# Antibody swaps against an alphaproteobacterial anti-sigma factor antagonist

The target is an anti-sigma factor antagonist from Alphaproteobacteria.

Target sequence: MGIQAVQHAVSERQGVTIVALQGDIDLECSIEARRLLLGAVEGSDRIVVDLSGVTLLDSSGVASLLEAFQAARRDGKPFVLAAVGDQAYRVLRLARLDSVFDMAGTVEAGIRQARQA

Starting antibody Fv (H: heavy chain, L: light chain, each numbered sequentially): VH: QVQLQQSGGGSVKPGGSLKLSCSASGFDVSENSMSWVRQTPEKRLEWVASMNVYSHIEYPDTVKGRFTISRDTVKNIVYLQMSSLRSEDTAMYYCVRSGGGFHYWGQGTTVTVSS VL: DVLLTQTPLSLPVSLGEQASISCRSSQSLVLFGVVNLLEWYLQKPGQSPKLLIYKNTTNLSGVPDRFSGSGSGTDFTLKISRVEAEDLGIYYCFQAFSPPKTFGGGTKLEIK

Modelled complex:
């Protein structure tokens, strides 16, 4: 069984809040991932989600990301997905969410994008 | 300072080939989505190629199979290889850094296809 | 293919007046009920096109607040609250919702 909490780190650089997620973001973790992401959007002006440590992203994880994106958009806050791994990218592309999310290949590029928006 | 410097245009006969080059400075082409957009003599804008940071490539059916986008990440150059050119391909071709829209455009390179 | 129809094709204005440009899509551009994948571009005479607004309502950094995008689904409007000489040129809408990505036919904003 595992841990129901999502492994994460939150930091700030150049006025951008970086939320790094680790491991599987699936049904068991989705409630906490959602809370974490919504909290970061509420508490920050600009958000980058670092997905480099995410090994699996399923539909519940996608829903959590989409809800956070919607919250950021309502408040006019930049929200960028950075360093998305191969599995997570394929999930996003099949759902056409690669057209919805602003995406960057690296966290550094994501910070630049979030500051420009 | 983001800058896109284009070259490689010119005149060719129908069925001919050209390779357009786009030299980027101020950013890495490997970290950004890159696109090609053309403007016809009638001032219509047409998207003709894109490559994202995950090397996902897209083309419209009008150029698919005839045009190839590629990049050299050491030289920091994006290319558009065009073959089997038609008179309808006559346009100003723009190299574009694309991510959250077409943010940065090159100066344009004219391609003319005529008998 | 998604067809974007812009009206009017030519829009003469006096400086300081409001301008309104319409873009109608042949199919809805709303994804998941929340995001409209529509963009607005301006091409000034002798220049490359420049992005003004993306995802319908977000002005790019450096784009004045007198520009605003509105609408949803199939009907979109770009408004310029007080036209300045630097705003003259051809405006294009653009969709990235459905391949192939397509532009509208353009609206020329010009002096009366």
């Amino acid at each position: 069984m595992g841990i129901q909490a999502v492994q994460h780190a939150v930091s700030e650089r150049q006025g951008v809040t970086i939320v790094a997620l680790q491991g599987d973001i699936d049904l068991e973790c989705s409630i906490e991932a959602r809370r974490l992401l919504l909290g970061a959007v509420e508490g920050s002006d600009r958000i980058v989600v670092d997905l480099s440590g995410v090994t699996l992203l399923d539909s519940s994880g996608v829903a959590s990301l989409l809800e956070a994106f919607q919250a950021a958009r309502r408040d006019g806050k930049p929200f960028v997905l950075a360093a998305v791994g191969d599995q997570a990218y394929r999930v996003l592309r099949l759902a056409r969410l690669d057209s919805v999310f602003d995406m960057a290949g690296t966290v550094e590029a994501g910070i630049r994008q979030a500051r420009q928006a | 300072q983001v800058q896109l410097q284009q070259s490689g245009g010119g005149s060719v006969k129908p069925g001919g080939s050209l390779k357009l080059s786009c030299s980027a400075s101020g950013f890495d082409v490997s970290e950004n989505s890159m696109s090609w957009v053309r403007q016809t003599p009638e001032k219509r804008l047409e998207w003709v190629a894109s490559m994202n940071v995950y090397s996902h490539i897209e083309y419209p059916d009008t150029v698919k199979g005839r045009f190839t986008i590629s990049r050299d990440t050491v030289k920091n150059i994006v290319y558009l290889q065009m073959s089997s050119l038609r008179s309808e391909d006559t346009a100003m071709y723009y190299c574009v850094r694309s991510g959250g829209g077409f943010h940065y455009w090159g100066q344009g390179t004219t391609v003319t296809v005529s008998s | 293919d998604v067809l974007l129809t812009q009206t009017p094709l030519s829009l003469p204005v006096s400086l300081g007046e409001q301008a309104s440009i319409s873009c109608r899509s042949s199919q809805s551009l709303v994804l998941f009920g929340v995001v409209n994948l529509l963009e607005w571009y301006l091409q000034k005479p002798g220049q490359s096109p420049k992005l003004l607004i993306y995802k319908n309502t977000t002005n790019l950094s450096g784009v004045p607040d007198r520009f605003s995008g509105s609408g949803s689904g199939t009907d979109f409007t770009l408004k310029i609250s007080r036209v300045e000489a630097e705003d003259l040129g051809i405006y294009y809408c653009f969709q990235a919702f459905s391949p192939p990505k397509t532009f509208g036919g353009g609206t020329k904003l010009e002096i009366k």

All structures and binding effects described here come from computation; none has been measured.

## 1. H:Tyr54Thr

Applied to the baseline, which here is the starting antibody, H:Tyr54Thr is predicted to disfavor binding by a large margin. Tyr54 sits in CDR-H2. Its side chain hydrogen-bonds to the backbone of the target's Val84 and rests against Val84, Tyr89 and Met103. The model can't place Thr54 reliably, so no replacement contacts can be claimed. Threonine keeps a hydroxyl but has no ring, and is probably too small to cover the same surface. The baseline keeps Tyr54.

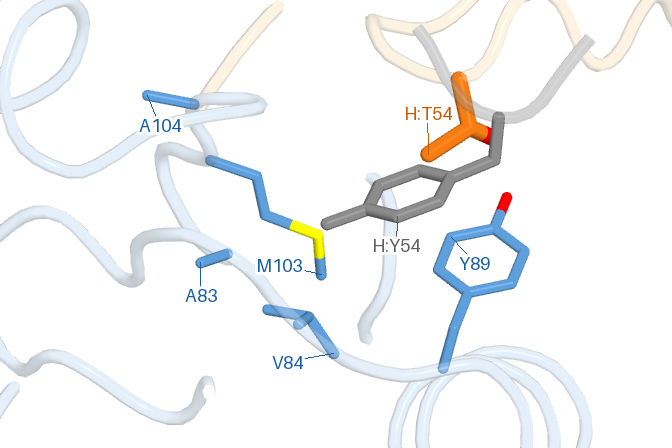
Close-up of H:Tyr54Thr, with the old side chain in gray, the new one in orange and the target's Ala83, Val84, Tyr89, Met103 and Ala104 in blue. Each close-up shows one of several predicted models, with close polar atoms joined by dashes; the discussion ignores those that don't recur across predictions.

## 2. H:Glu31Leu with L:Ala96Tyr

My guess, going by the predictions, is that H:Glu31Leu and L:Ala96Tyr together weaken binding. In CDR-H1, Glu31 forms a salt bridge with the target's Arg112. In CDR-L3, Ala96 only grazes the target's Ser99. Neither new side chain gets a dependable position. Leucine has no charge to offer Arg112, which is a likely part of the problem, but the pair was only tried together, so the blame can't be divided. Neither swap is kept.

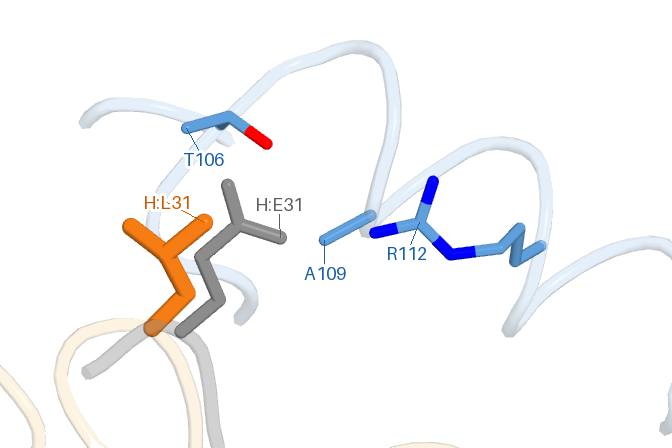
Close-up of H:Glu31Leu, laid onto the earlier design's pose, with the target's Thr106, Ala109 and Arg112.

## 3. H:Tyr54Trp with L:Val34Pro

The predicted effect of H:Tyr54Trp plus L:Val34Pro on binding, judged against the baseline, is a large reduction. Tyr54 has the same role as before: a hydrogen bond to the backbone of Val84, plus contact with Val84, Tyr89 and Met103. Val34, in CDR-L1, lies against the target's Gln70. Both replacements are left without a trustworthy pose. Tryptophan is aromatic but bulkier than tyrosine and lacks its hydroxyl, which may count against it here. The proline could equally be at fault. The baseline is unchanged.

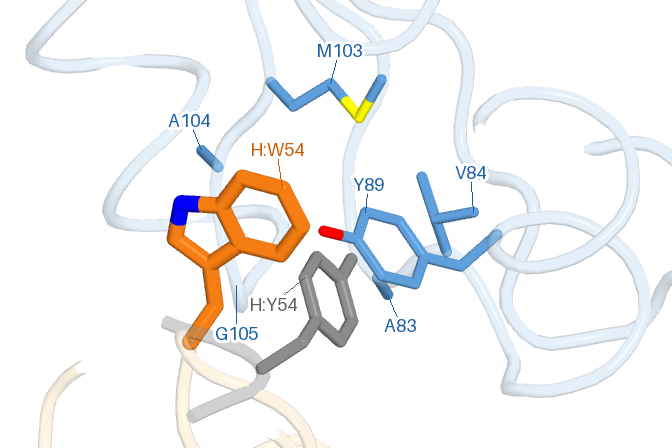
Close-up of H:Tyr54Trp with the target's Ala83, Val84, Tyr89, Met103, Ala104 and Gly105.

## 4. H:Gly100Ser with L:Phe32Gln

Introduced together into the binder, H:Gly100Ser and L:Phe32Gln give a predicted affinity that is greatly improved. In CDR-H3, Gly100 has only a marginal contact with the target's Asp102, while Ser100 hydrogen-bonds to it. A small polar side chain next to an acid is a sensible match. In CDR-L1, Phe32 touches the target's Leu66 and Leu97, and Gln32 keeps only Leu66. Elsewhere, H:Tyr54 gains a hydrogen bond to the backbone of Ala104 and contact with Gly105, and L:Leu31 now meets Arg96. Which swap matters more is unknown. Both go into the new baseline.

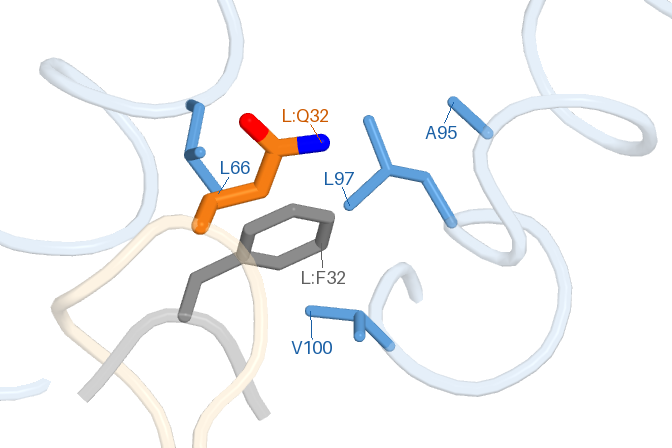
Close-up of L:Phe32Gln with the target's Leu66, Ala95, Leu97 and Val100.

## 5. H:Asn32Phe

The predicted affinity conferred by H:Asn32Phe trails that of the baseline. Asn32, in CDR-H1, makes no steady contact with the target. Phe32 does make one, against the target's Gln113, but other contacts disappear: H:Val53 comes away from Ala104, and H:Tyr54 loses both its hydrogen bond to the Ala104 backbone and its contact with Gly105. Perhaps the bulky ring disturbs its neighbors more than its own new contact repays. Asn32 stays.

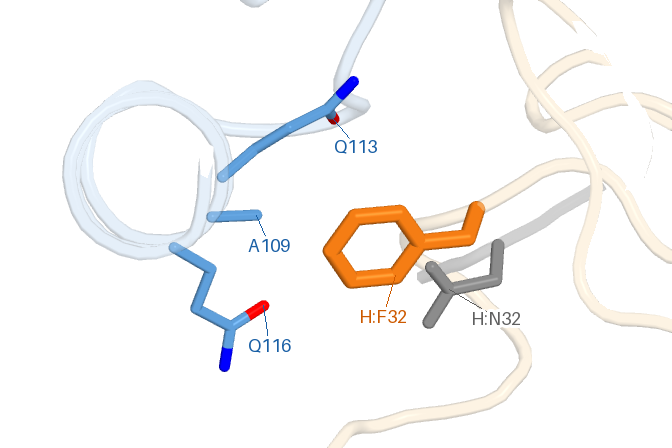
Close-up of H:Asn32Phe with the target's Ala109, Gln113 and Gln116.

## 6. H:Asn52Arg with L:Phe97Gln

All told, the variant carrying H:Asn52Arg and L:Phe97Gln is predicted to bind the target much more weakly. Asn52, in CDR-H2, hydrogen-bonds to the target's Tyr89. Phe97, in CDR-L3, lies against the target's Arg96. Neither Arg52 nor Gln97 is placed with any confidence. Glutamine can't offer Arg96 an aromatic face, which may contribute, but the long, positively charged Arg52 could be just as responsible. Both swaps are dropped.

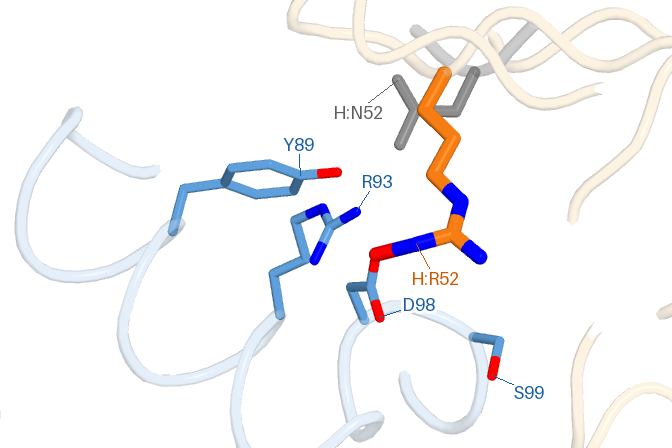
Close-up of H:Asn52Arg with the target's Tyr89, Arg93, Asp98 and Ser99.

## 7. L:Phe97Tyr

Applied to the baseline, L:Phe97Tyr is predicted to favor binding. Phe97 and Tyr97 both rest on the target's Arg96, so the listed contacts don't explain the gain. What the swap adds is a hydroxyl on a ring that is otherwise kept, and that extra polarity may suit a spot beside an arginine. Tyr97 joins the baseline.

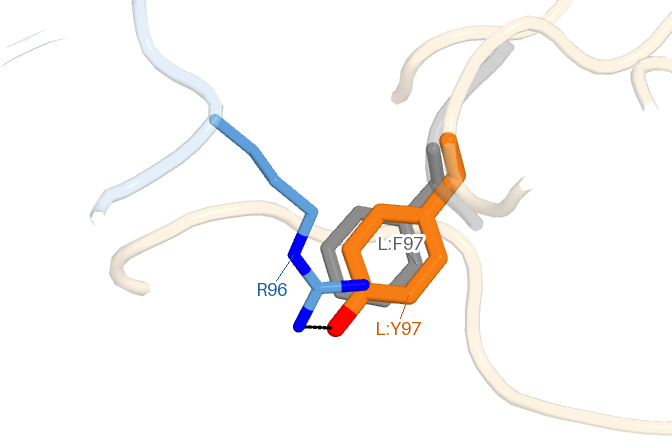
Close-up of L:Phe97Tyr with the target's Arg96.

## 8. H:Tyr54Gln with L:Thr58Lys

My guess, again from the predictions, is that H:Tyr54Gln and L:Thr58Lys together weaken binding severely. Tyr54 now hydrogen-bonds to the backbones of both Val84 and Ala104 and contacts Val84, Tyr89, Met103 and Gly105. Thr58, in CDR-L2, sits at the edge of the target's Arg73. The model settles on no clear pose for Gln54 or Lys58. Glutamine is polar but has no ring to fill Tyr54's place, a plausible cause, though the lysine's share can't be separated. The baseline stands.

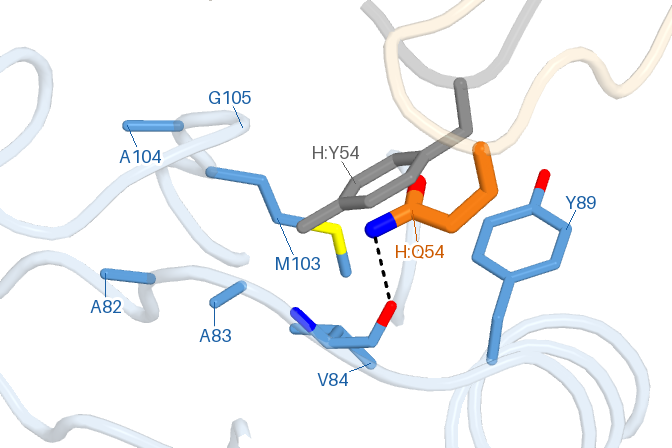
Close-up of H:Tyr54Gln with the target's Ala82, Ala83, Val84, Tyr89, Met103, Ala104 and Gly105.

## 9. L:Val35Ile

The predicted effect of L:Val35Ile on binding, judged against the baseline, is a reduction. Val35, in CDR-L1, sits snugly on the target's Val100. Ile35 has only loose contact with Val100, Leu66, Phe69, Gln70 and Arg73. Nearby, L:Leu31 loses Val100, and L:Val34 loses Leu66 and Gln70. Both residues are greasy, so size is the likelier issue: the slightly larger side chain may push the loop off its best fit. Val35 stays.

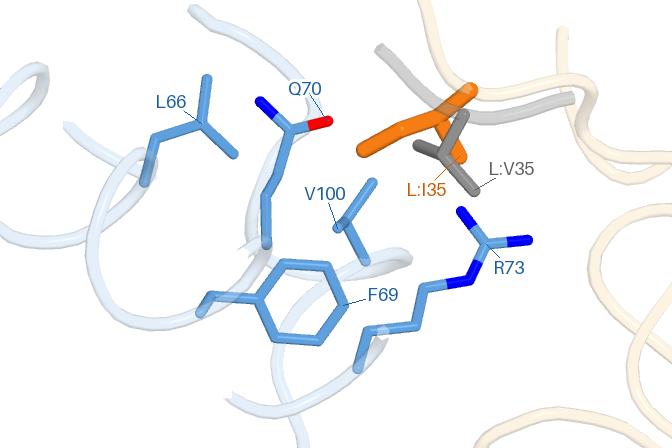
Close-up of L:Val35Ile with the target's Leu66, Phe69, Gln70, Arg73 and Val100.

## 10. H:His56Thr

Introduced into the binder, H:His56Thr gives a predicted affinity that is compromised. His56, in CDR-H2, touches the target's Tyr89 and Arg93 and hydrogen-bonds to Arg93. Thr56 still touches Arg93 but hydrogen-bonds to Tyr89 instead. The hydrogen bond to Arg93 is probably the costly loss. His56 stays.

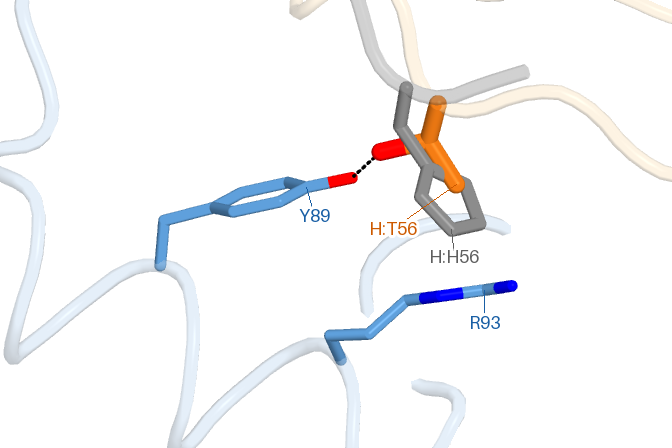
Close-up of H:His56Thr with the target's Tyr89 and Arg93.

## 11. H:Glu31Asp

The predicted affinity conferred by H:Glu31Asp trails that of the baseline by a wide margin. Glu31 touches the target's Ala109 and forms the salt bridge with Arg112. Asp31 keeps both and adds a hydrogen bond from its own backbone to Gln113. The losses are elsewhere: H:Tyr54 gives up its hydrogen bond to the Ala104 backbone, and H:His56 its contact with Tyr89. Aspartate is shorter, so holding Arg112 may shift the heavy chain slightly. Glu31 stays.

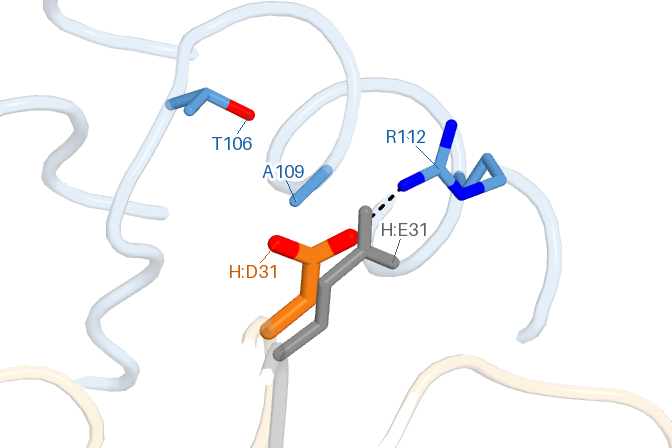
Close-up of H:Glu31Asp with the target's Thr106, Ala109 and Arg112.

## 12. H:His56Ile

All told, the H:His56Ile variant is predicted to bind the target much more weakly. Ile56 still covers Tyr89 and Arg93, as His56 does, but can't hydrogen-bond to Arg93 through its side chain. That fits the threonine result, where the same bond was lost. H:Tyr54 also loses its hydrogen bond to the Ala104 backbone, and L:Leu37 its contact with Val100. His56 stays.

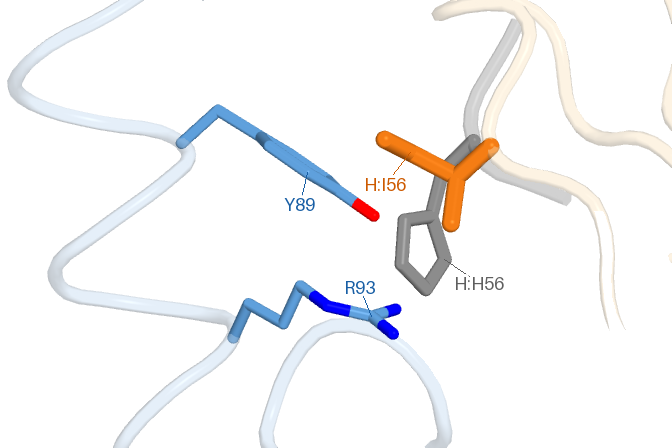
Close-up of H:His56Ile with the target's Tyr89 and Arg93.

## 13. H:Asn52Asp

Applied to the baseline, H:Asn52Asp is predicted to favor binding. Asp52 keeps the hydrogen bond to the target's Tyr89, and the backbone of L:Ala96 gains one to Ser99. A charged carboxylate may simply make a stronger hydrogen bond to tyrosine than a neutral amide does. Asp52 joins the baseline.

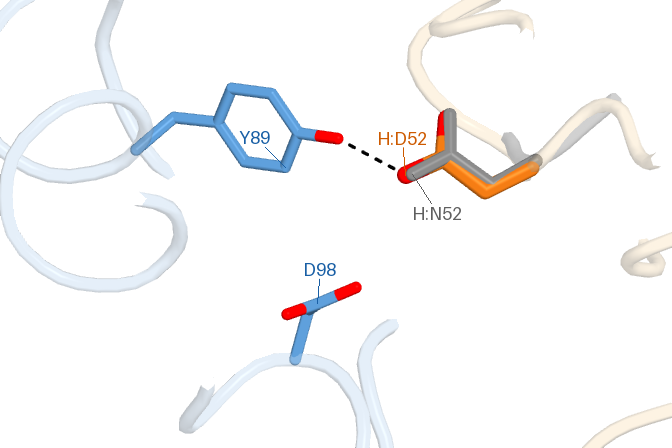
Close-up of H:Asn52Asp with the target's Tyr89 and Asp98.

## 14. H:Glu58Asp

My guess, from the predictions, is that H:Glu58Asp leaves binding about unchanged. Glu58, in CDR-H2, forms a salt bridge with the target's Arg93, and Asp58 forms it too. L:Tyr97 gains a hydrogen bond to Arg96, with no clear benefit. Either acid seems to satisfy Arg93. The baseline keeps Glu58.

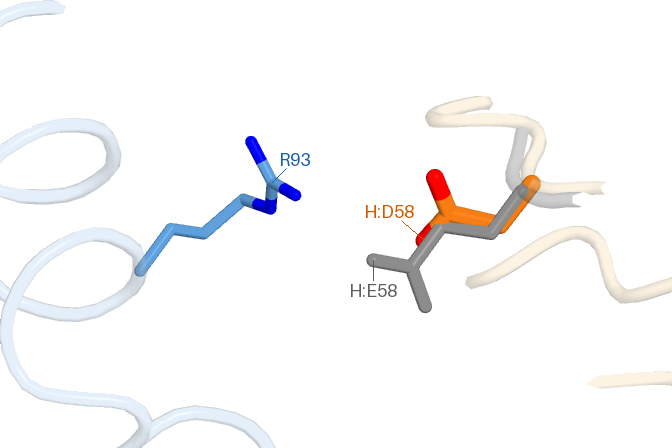
Close-up of H:Glu58Asp with the target's Arg93.

## 15. H:Tyr54Phe

The predicted effect of H:Tyr54Phe on binding, judged against the baseline, is a large reduction. Phe54 keeps its contacts with Val84, Tyr89 and Met103, but loses Gly105 and both hydrogen bonds, to the backbones of Val84 and Ala104. Only the hydroxyl was removed, so those bonds probably matter a great deal. Tyr54 stays.

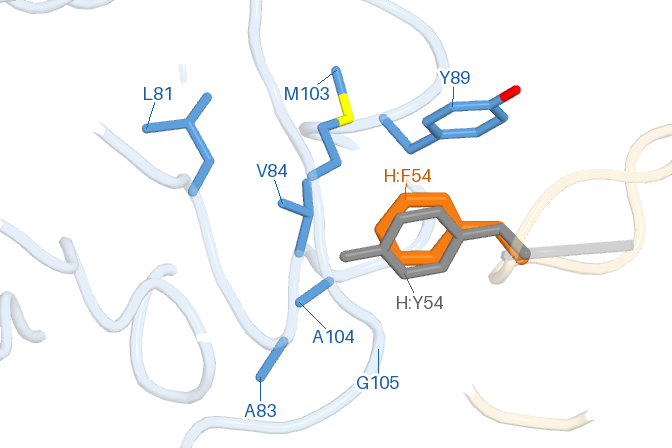
Close-up of H:Tyr54Phe with the target's Leu81, Ala83, Val84, Tyr89, Met103, Ala104 and Gly105.

## The overall best

The best design is the starting antibody plus H:Gly100Ser, L:Phe32Gln, L:Phe97Tyr and H:Asn52Asp. It is predicted to bind far better than the start.

Final antibody Fv: VH: QVQLQQSGGGSVKPGGSLKLSCSASGFDVSENSMSWVRQTPEKRLEWVASMDVYSHIEYPDTVKGRFTISRDTVKNIVYLQMSSLRSEDTAMYYCVRSGSGFHYWGQGTTVTVSS VL: DVLLTQTPLSLPVSLGEQASISCRSSQSLVLQGVVNLLEWYLQKPGQSPKLLIYKNTTNLSGVPDRFSGSGSGTDFTLKISRVEAEDLGIYYCFQAYSPPKTFGGGTKLEIK

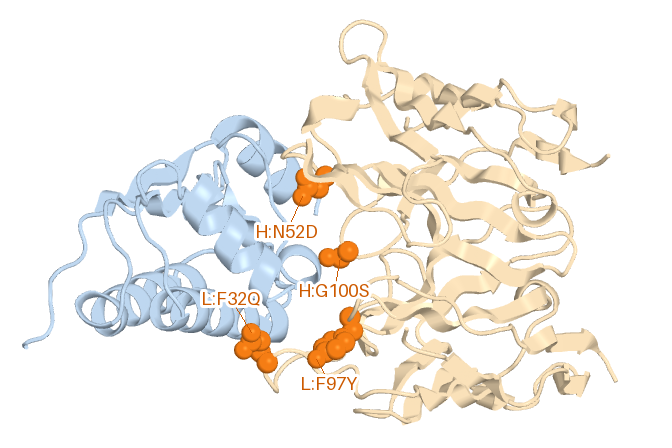
The whole final complex, with the target in pale blue, the binder in pale orange and the side chains that differ from the start as orange spheres.

## What this target wants from a binder

The predictions favor a tyrosine at H:54 above all. It needs both the ring, to cover Val84, Tyr89 and Met103, and the hydroxyl, to reach the backbones of Val84 and Ala104. Phenylalanine alone does badly, as does threonine; tryptophan and glutamine also fail, though each came with a second swap.

The target's arginines call for matched partners. Glutamate at H:31 suits Arg112, and even aspartate is predicted to be much worse. Histidine at H:56 suits Arg93, and losing that hydrogen bond is costly. At H:58, either acid works. At L:97, tyrosine beside Arg96 is favored over phenylalanine.

Aspartate at H:52 is favored for Tyr89. Serine at H:100, facing Asp102, and glutamine at L:32, near Leu66, are favored as a pair, with their separate shares unknown.

Avoid extra bulk at H:32 and L:35, where phenylalanine and isoleucine each cost contacts elsewhere.